The target was a bacterial DUF2949 domain-containing protein.

Target sequence: MNNYVSREMIIYLFNVLGLDESTIELGIKLSLKNNTPLPILLWSYGMLTIEELDKLYSFLFQKMD

Starting antibody Fv, with heavy (HC) and light (LC) chains each numbered sequentially: VH: QVQLVQSGAEVKKPGSSVKVSCKASGGSFRDFGISWVRQAPGQGLEWMGWIIPIIGHANYAQKFQGRVIITADESSNTAYMELNSLKSEDTAVYYCAKLNLPNEYTISDFNFLTLDIWGQGTMVTVSS VL: DIVLTQTPLSLPVSLGDQASISCRSSQSLLRSDGNSYLHWYLQKPGQSPKLLIYKVSNRFSGVPDRFSGSGSGTDFTLKISRVEAEDLGVYFCSQGGNTSPYTFGAGTKLELK

Folding the sequences together gives this model.
Amino acid sequence: MNNYVSREMIIYLFNVLGLDESTIELGIKLSLKNNTPLPILLWSYGMLTIEELDKLYSFLFQKMD
Amino acid sequence: QVQLVQSGAEVKKPGSSVKVSCKASGGSFRDFGISWVRQAPGQGLEWMGWIIPIIGHANYAQKFQGRVIITADESSNTAYMELNSLKSEDTAVYYCAKLNLPNEYTISDFNFLTLDIWGQGTMVTVSS
Amino acid sequence: DIVLTQTPLSLPVSLGDQASISCRSSQSLLRSDGNSYLHWYLQKPGQSPKLLIYKVSNRFSGVPDRFSGSGSGTDFTLKISRVEAEDLGVYFCSQGGNTSPYTFGAGTKLELK
Repeated sequence: MNNYVSREMIIYLFNVLGLDESTIELGIKLSLKNNTPLPILLWSYGMLTIEELDKLYSFLFQKMD
Repeated sequence: QVQLVQSGAEVKKPGSSVKVSCKASGGSFRDFGISWVRQAPGQGLEWMGWIIPIIGHANYAQKFQGRVIITADESSNTAYMELNSLKSEDTAVYYCAKLNLPNEYTISDFNFLTLDIWGQGTMVTVSS
Repeated sequence: DIVLTQTPLSLPVSLGDQASISCRSSQSLLRSDGNSYLHWYLQKPGQSPKLLIYKVSNRFSGVPDRFSGSGSGTDFTLKISRVEAEDLGVYFCSQGGNTSPYTFGAGTKLELK
């Protein structure tokens, strides 16, 4: 397991933020290929707003405890 | 094989609350969510909300917002649905059902967002 | 909320008949991934609902191939090619996306004439 993609990221993107299956699947492939964290990659491609990115990272930081 | 076992039937007075439990075996709450659906006698199915324990997030149908609280305890593998301010029209069978979630390697799979395994139901009767 | 309208509400049959149940959605259920998130459940008397078909046409594990689903956009159909006694009960269509509220049709009771 690498640090770029986690199951919690995928579930949050899909079930909370409402991103489509194909968008997330493409993001995962590109994230692993480019060694770029999935949230940052999706944001850089315009697939997340800055507000959504902030929500996701707030969630992830709380889960790291 | 995941199985969901619910707490027993309850008789309640109007204005009170009920808390129904749903215990999972054969699988971990890290792997799926729990959805709650009710069915009044002789009526159809009505979705109440879900919880996804691994992310600690619950979502509620607008009709129940403010009256329903859905929680989960990962250590006991048990979800709970509490419905407050009960009325006679809340008399129903309450079901929990397994909500399928994506895994970390692919989300292209077959039956996401389906309720494939259901508990046996819990009859809640609200009468004066 | 998305409203699902089932027809008929009652469907009397003889064993061996073909049965057809319609579900119409108030909005298109097609998502950008090319899937329609329309599902079918069967509730036999005294039992919990059981999943039959997900995403329009995919049979769930253990469901016989006499069950088939079809449809697009707003109009969906469940067909049973030859009704057996174990098929009797109430059929519900259902929709739900990743974040949208789940809703159910009112049900179609498949019963003997």

All structures and binding changes below were computational predictions, not measurements.

## Candidate 1

HC S108P was predicted to be affinity-neutral. In the third heavy-chain binding loop, CDR-H3, Ser108 had only grazed target Glu25, whereas proline settled against target Ile10 and Ile28. LC Ser32, however, lost its hydrogen bond to target Asp20, so gains and losses may have cancelled. The starting design remained the parent.

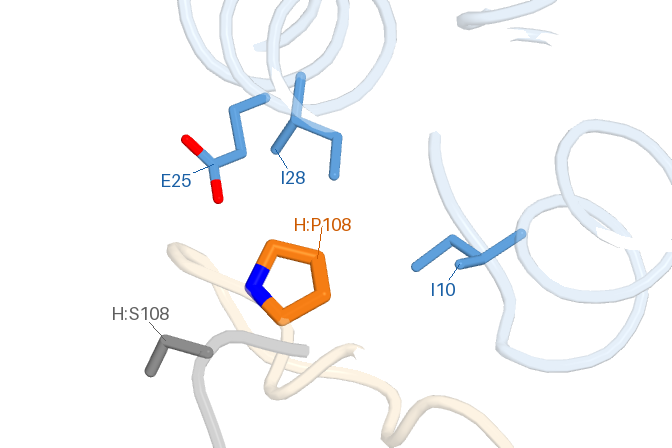
HC S108P near target Ile10, Glu25 and Ile28, with the old side chain gray, the new one orange and target residues blue. Here and below, any dashes link polar atoms that lie close in one sampled model; the description keeps to bonds found in a majority of the models.

## Candidate 2

Against the parent, HC P102F, HC E104L and LC N98R together gave much weaker predicted binding. HC Pro102 had rested against target Ile10, Ile11 and Phe14, LC Asn98 had hydrogen-bonded to the target backbone at Phe14, Gly18 and Leu19, and HC Glu104 had been peripheral. Larger residues may have crowded the two close-fitting sites, but the variant could not be placed reliably enough to tell.

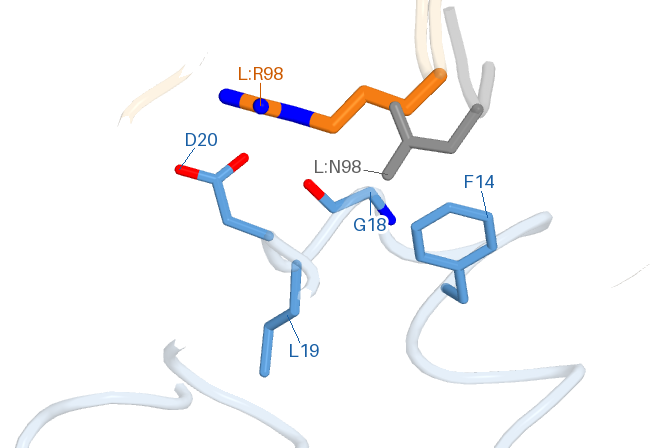
LC N98R laid onto the parent's pose, near target Phe14, Gly18, Leu19 and Asp20.

## Candidate 3

HC A58I, D109Y and F112L seemed to help binding in the model. None of the original residues had held a steady contact, but HC Leu112 now reached target Phe14 and Glu21. Leucine may have fitted beside the target's ring better than a rigid phenylalanine. The other two positions stayed out of contact, though the credit could not be divided. All three substitutions were carried forward.

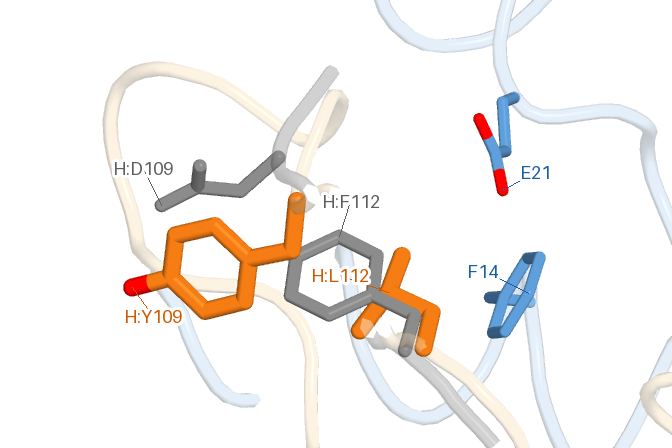
HC F112L and D109Y, with target Phe14 and Glu21.

## Candidate 4

For LC S100G, the predicted binding call was an improvement, making this the new parent. Neither residue at this CDR-L3 position touched the target steadily. Elsewhere, HC Ile55 gained contact with target Tyr12, and HC Asp31 lost a backbone hydrogen bond to target Arg7. Glycine's flexibility may have let the loop settle, but the contacts offered no clear explanation.

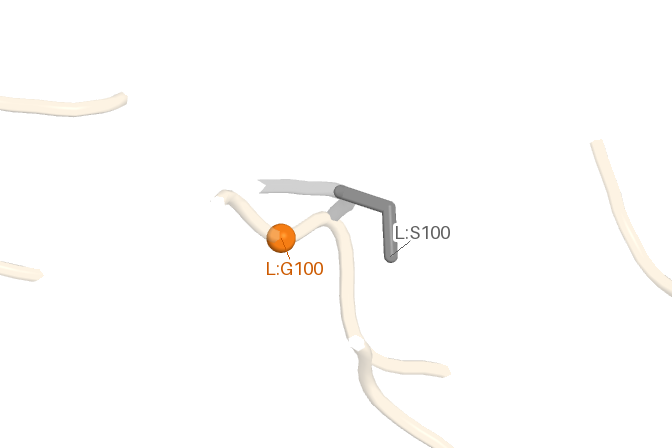
LC S100G, with no target residue close enough to be drawn.

## Candidate 5

HC D31F was predicted to reduce affinity sharply. In CDR-H1, Asp31 had formed a salt bridge with target Arg7, and phenylalanine merely lay against that arginine. Because the substitution came alone, it gave good evidence that this site favored a complementary charge over a large hydrophobic surface.

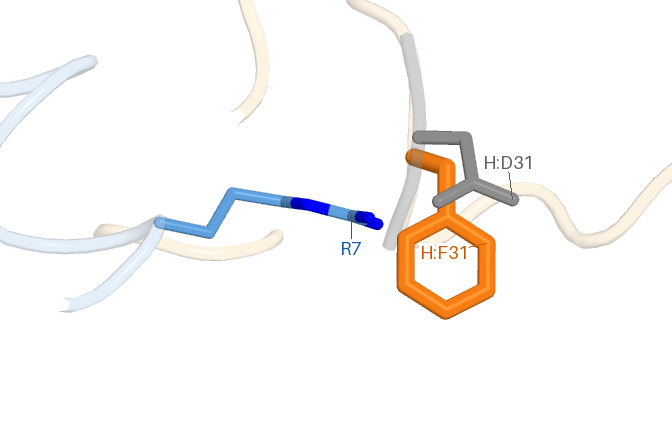
HC D31F beside target Arg7.

## Candidate 6

HC S108Q with LC Y37F left expected binding about level with the parent. Glutamine gave up the hydrogen bond that HC Ser108 made to target Glu25 in this parent, while LC Phe37 sat closer against target Glu21 than tyrosine had. That glutamate gained a salt bridge with LC Arg31 but also neared the like-charged LC Asp33, a plausible trade-off. Neither substitution was kept.

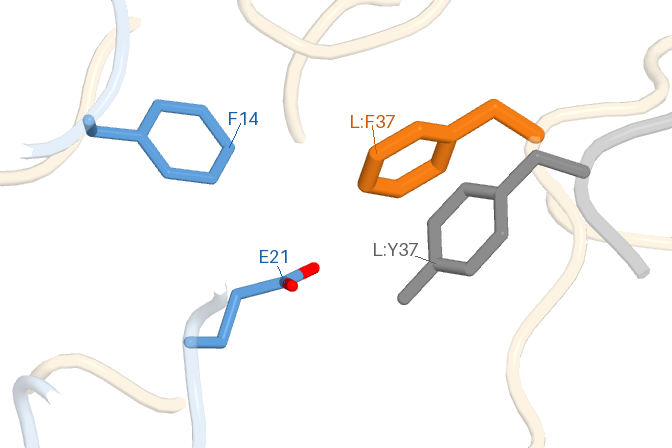
LC Y37F with target Phe14 and Glu21.

## Candidate 7

HC E104I seemed not to matter for predicted binding. Glutamate had only brushed the target, whereas isoleucine lay against target Met1, Val5, Ser6 and Ile10. Extra contact near a chain end, which is often mobile, may have been worth little. The parent stood.

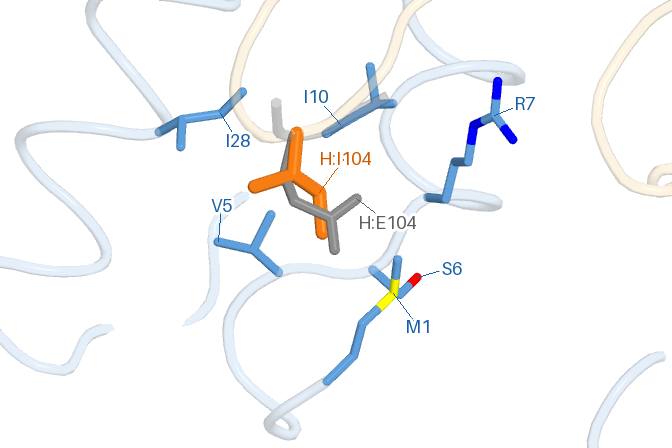
HC E104I among target Met1, Val5, Ser6, Arg7, Ile10 and Ile28.

## Candidate 8

The computed call for HC L112M with LC T99H was greatly weakened binding. Methionine preserved HC Leu112's contact with target Phe14 and added Glu21. LC Thr99 had touched target Val16, but histidine shifted to Asn15 and Gly18. Its ring may have fitted poorly there, although neither substitution was tested alone.

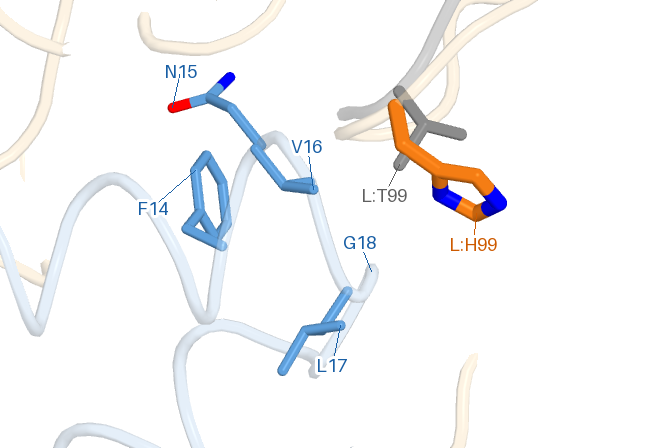
LC T99H beside target Phe14 through Gly18.

## Candidate 9

HC L101F, Y105L and S108I were together predicted to reduce affinity. HC Phe101 kept leucine's contact with target Ile11, and HC Leu105 found new ones with target Val5 and Ile10. HC Ile108 lost serine's hydrogen bond to target Glu25, and neighboring HC Ile107 also left that residue. This loosening may have contributed, though candidate 6 had tolerated losing the hydrogen bond.

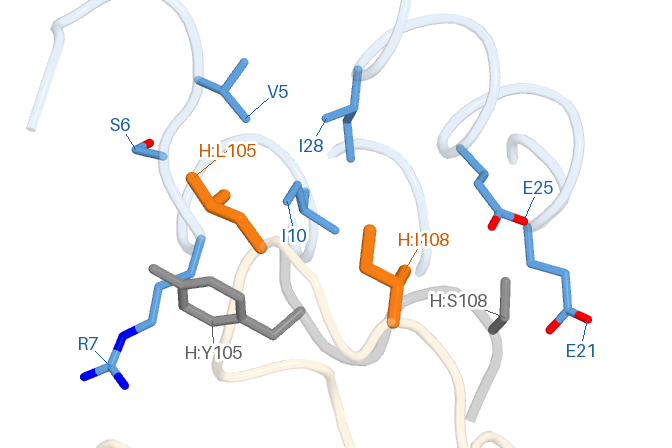
HC Y105L and S108I, with target residues including Val5, Ile10 and Glu25.

## Candidate 10

Compared with the parent, HC S28T, N103G and S108P conferred diminished binding in the model. HC position 28 stayed clear of the target. Glycine removed the side chain that HC Asn103 had laid against target Arg7, and HC positions 107 and 108 both let go of target Glu25. Since S108P alone had been neutral in an earlier parent, N103G was a reasonable but unproven suspect.

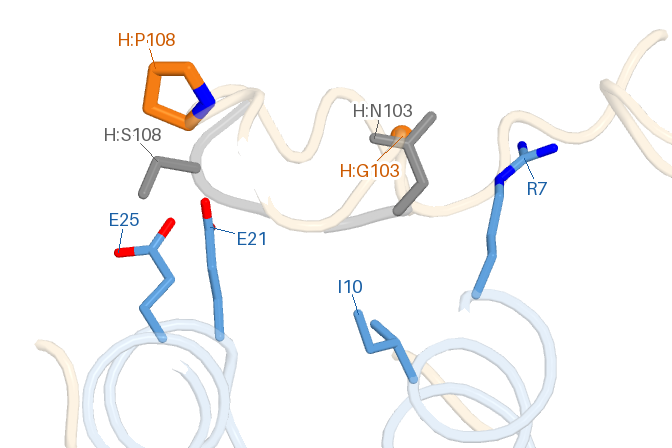
HC N103G and S108P with target Arg7, Ile10, Glu21 and Glu25.

## Candidate 11

HC I55V with LC T99L appeared to make little difference to modelled binding. In CDR-H2, the shorter valine lost target Glu8 but retained the hydrophobic patch of Ile11, Tyr12 and Phe59. LC Leu99 added target Asn15 and Gly18 while keeping threonine's contact with Val16, which histidine had lost. Both sites seemed to accept these aliphatic replacements, but the parent was retained.

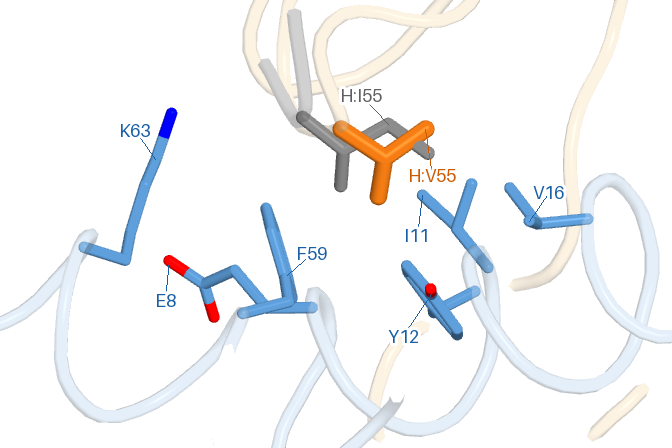
HC I55V among target Glu8, Ile11, Tyr12, Val16, Phe59 and Lys63.

## Candidate 12

For HC R30H, HC Y109V and LC N98R, the predicted call was far weaker binding. Histidine exchanged HC Arg30's salt bridge with target Glu8 for a backbone hydrogen bond to Arg7. HC position 109 had no steady contact either way. LC Arg98 preserved most of asparagine's interactions but lost the hydrogen bond to the backbone of target Phe14. Both candidates carrying N98R had fared badly, suggesting a preference for the compact amide, although other substitutions accompanied it each time.

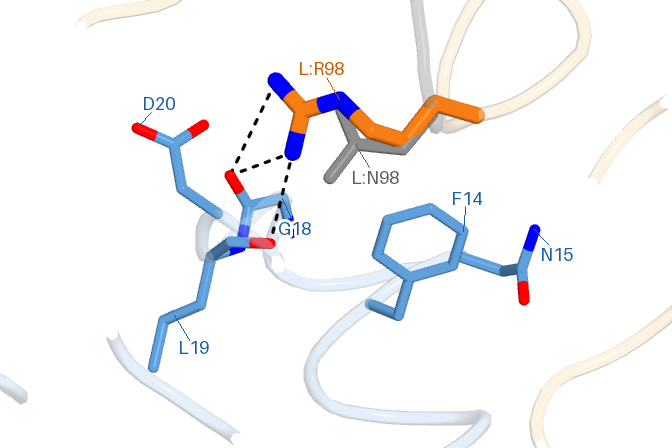
LC N98R with target Phe14, Asn15, Gly18, Leu19 and Asp20.

## Candidate 13

HC L113N was predicted to enhance affinity and was carried forward. Asparagine kept leucine's contact with target Phe14 and added a hydrogen bond to target Asn15. Being similar in size but polar, it probably suited a spot where an aromatic ring adjoined an amide. LC Arg31 and Asp33 also gained hydrogen bonds to the target backbone, while LC Asn98 lost its bond to Phe14, so that bond alone was evidently dispensable.

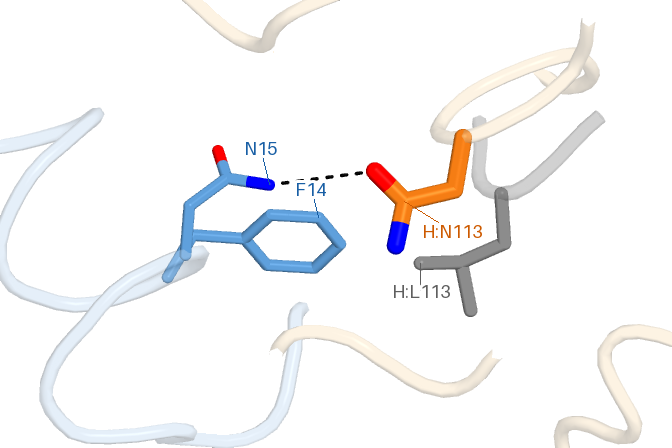
HC L113N beside target Phe14 and Asn15.

## Candidate 14

Judged against the new parent, HC H57A with S108H lowered expected binding. HC His57 had covered target Val16, which alanine could scarcely reach. At HC position 108, histidine only skimmed target Glu25, as serine had. Uncovering the hydrophobic valine was the more visible loss, though the two effects were not separated.

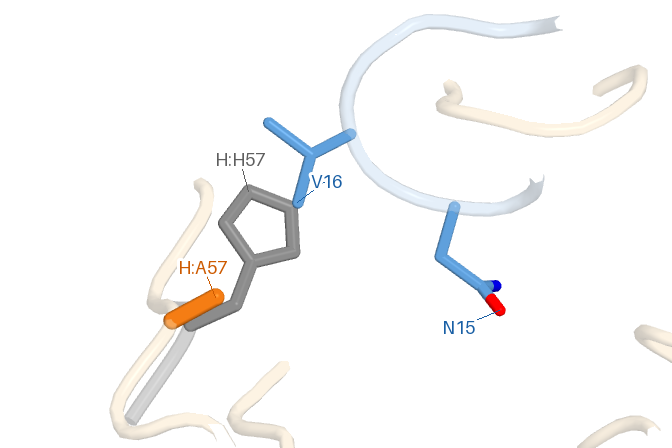
HC H57A near target Asn15 and Val16.

## Candidate 15

HC S108P with F110K seemed to help predicted binding, and both entered the parent. HC Pro108 hardly touched target Glu25, like serine before it, and HC position 110 remained out of steady contact. Their neighbors changed instead: HC Ile107 traded target Ile24 for Ile28, while HC Tyr109 gained contact with target Glu21 and a backbone hydrogen bond to Glu25. The pair may have reshaped CDR-H3, with lysine perhaps suiting the acidic surface nearby.

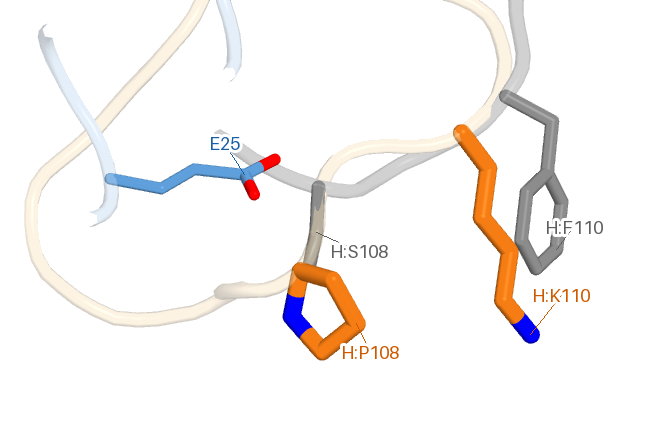
HC S108P and F110K near target Glu25.

## Candidate 16

The modelled call for HC I55V with P102D was a large loss of binding. Valine again gave up only target Glu8, a change tolerated in candidate 11, so suspicion fell on HC Asp102. It formed a salt bridge with target Arg7 but abandoned proline's contacts with Ile10, Ile11 and Phe14, while HC Glu104 lost its own bridge to Arg7. Taken with candidate 2, this suggested that the site needed a compact nonpolar residue, or proline's backbone shape.

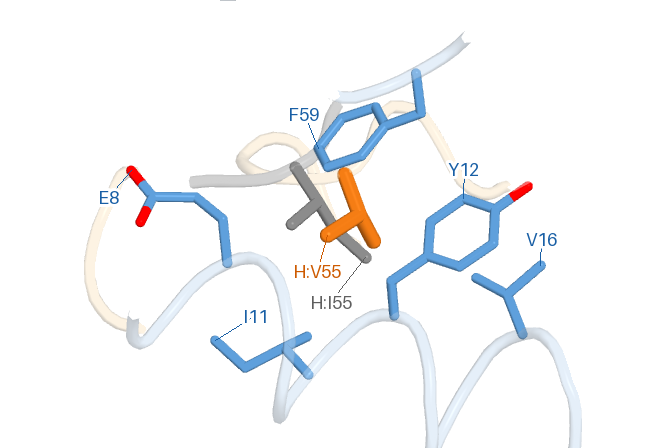
HC I55V with target Glu8, Ile11, Tyr12, Val16 and Phe59.

## Candidate 17

HC E104T with L112Y was predicted to be affinity-reducing. Threonine touched target Ile10 but forfeited the salt bridge that HC Glu104 made with target Arg7 in this parent. HC Tyr112 kept leucine's contacts with target Phe14 and Glu21, yet HC Tyr109 lost its Glu21 contact and its hydrogen bond to Glu25. Either the missing charge or the bulkier ring could have been responsible.

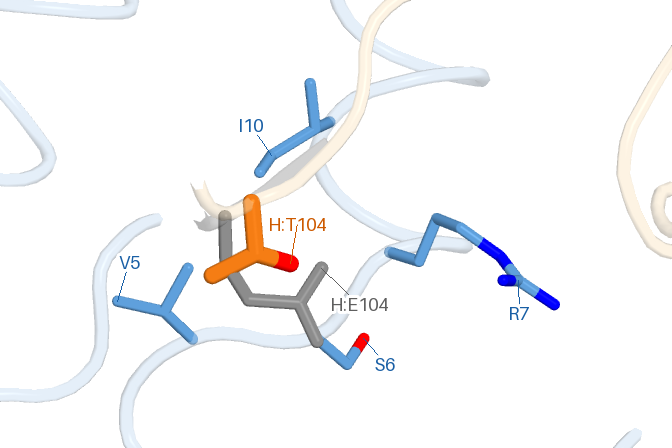
HC E104T near target Val5, Ser6, Arg7 and Ile10.

## The resulting design

Candidate 15 was the best overall, with far better predicted binding than the start and a confidently modelled interface. It carried HC A58I, S108P, D109Y, F110K, F112L and L113N, plus LC S100G.

Final sequence: VH: QVQLVQSGAEVKKPGSSVKVSCKASGGSFRDFGISWVRQAPGQGLEWMGWIIPIIGHINYAQKFQGRVIITADESSNTAYMELNSLKSEDTAVYYCAKLNLPNEYTIPYKNLNTLDIWGQGTMVTVSS VL: DIVLTQTPLSLPVSLGDQASISCRSSQSLLRSDGNSYLHWYLQKPGQSPKLLIYKVSNRFSGVPDRFSGSGSGTDFTLKISRVEAEDLGVYFCSQGGNTGPYTFGAGTKLELK

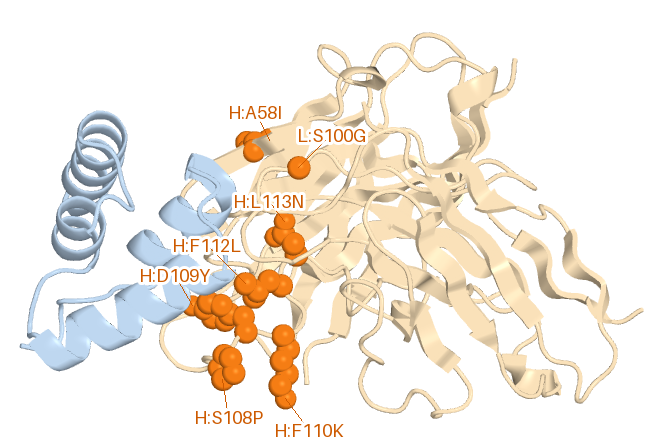
The final complex, with the target pale blue, the binder pale orange and side chains differing from the start as orange spheres.

## What the target wanted

The predictions favored compact nonpolar side chains over the target's helical surface: HC Pro102 against Ile10, Ile11 and Phe14, HC Leu101 against Ile11, isoleucine or valine at HC position 55 against Tyr12 and Phe59, and HC Leu112 against Phe14. HC His57 and LC Thr99 covered target Val16.

Around that core, they favored matched polar groups. Target Arg7 paired with acidic HC Asp31 and, less critically, HC Glu104. The target backbone around Gly18 suited LC Asn98, and target Asp20 and Glu21 met basic LC Arg31 and Lys55. Asparagine outperformed leucine at HC position 113, although its hydrogen bond to target Asn15 did not persist in the final model. Changes with little direct contact, at LC position 100 and the HC 108 and 110 pair, also helped, possibly through loop shape.

The clearest thing to avoid was replacing HC Asp31's charge with a hydrophobic ring. The predictions also disfavored bulk or charge at HC position 102, arginine at LC position 98, histidine at LC position 99, and trimming HC His57 or Asn103, although those warnings all came from combined substitutions.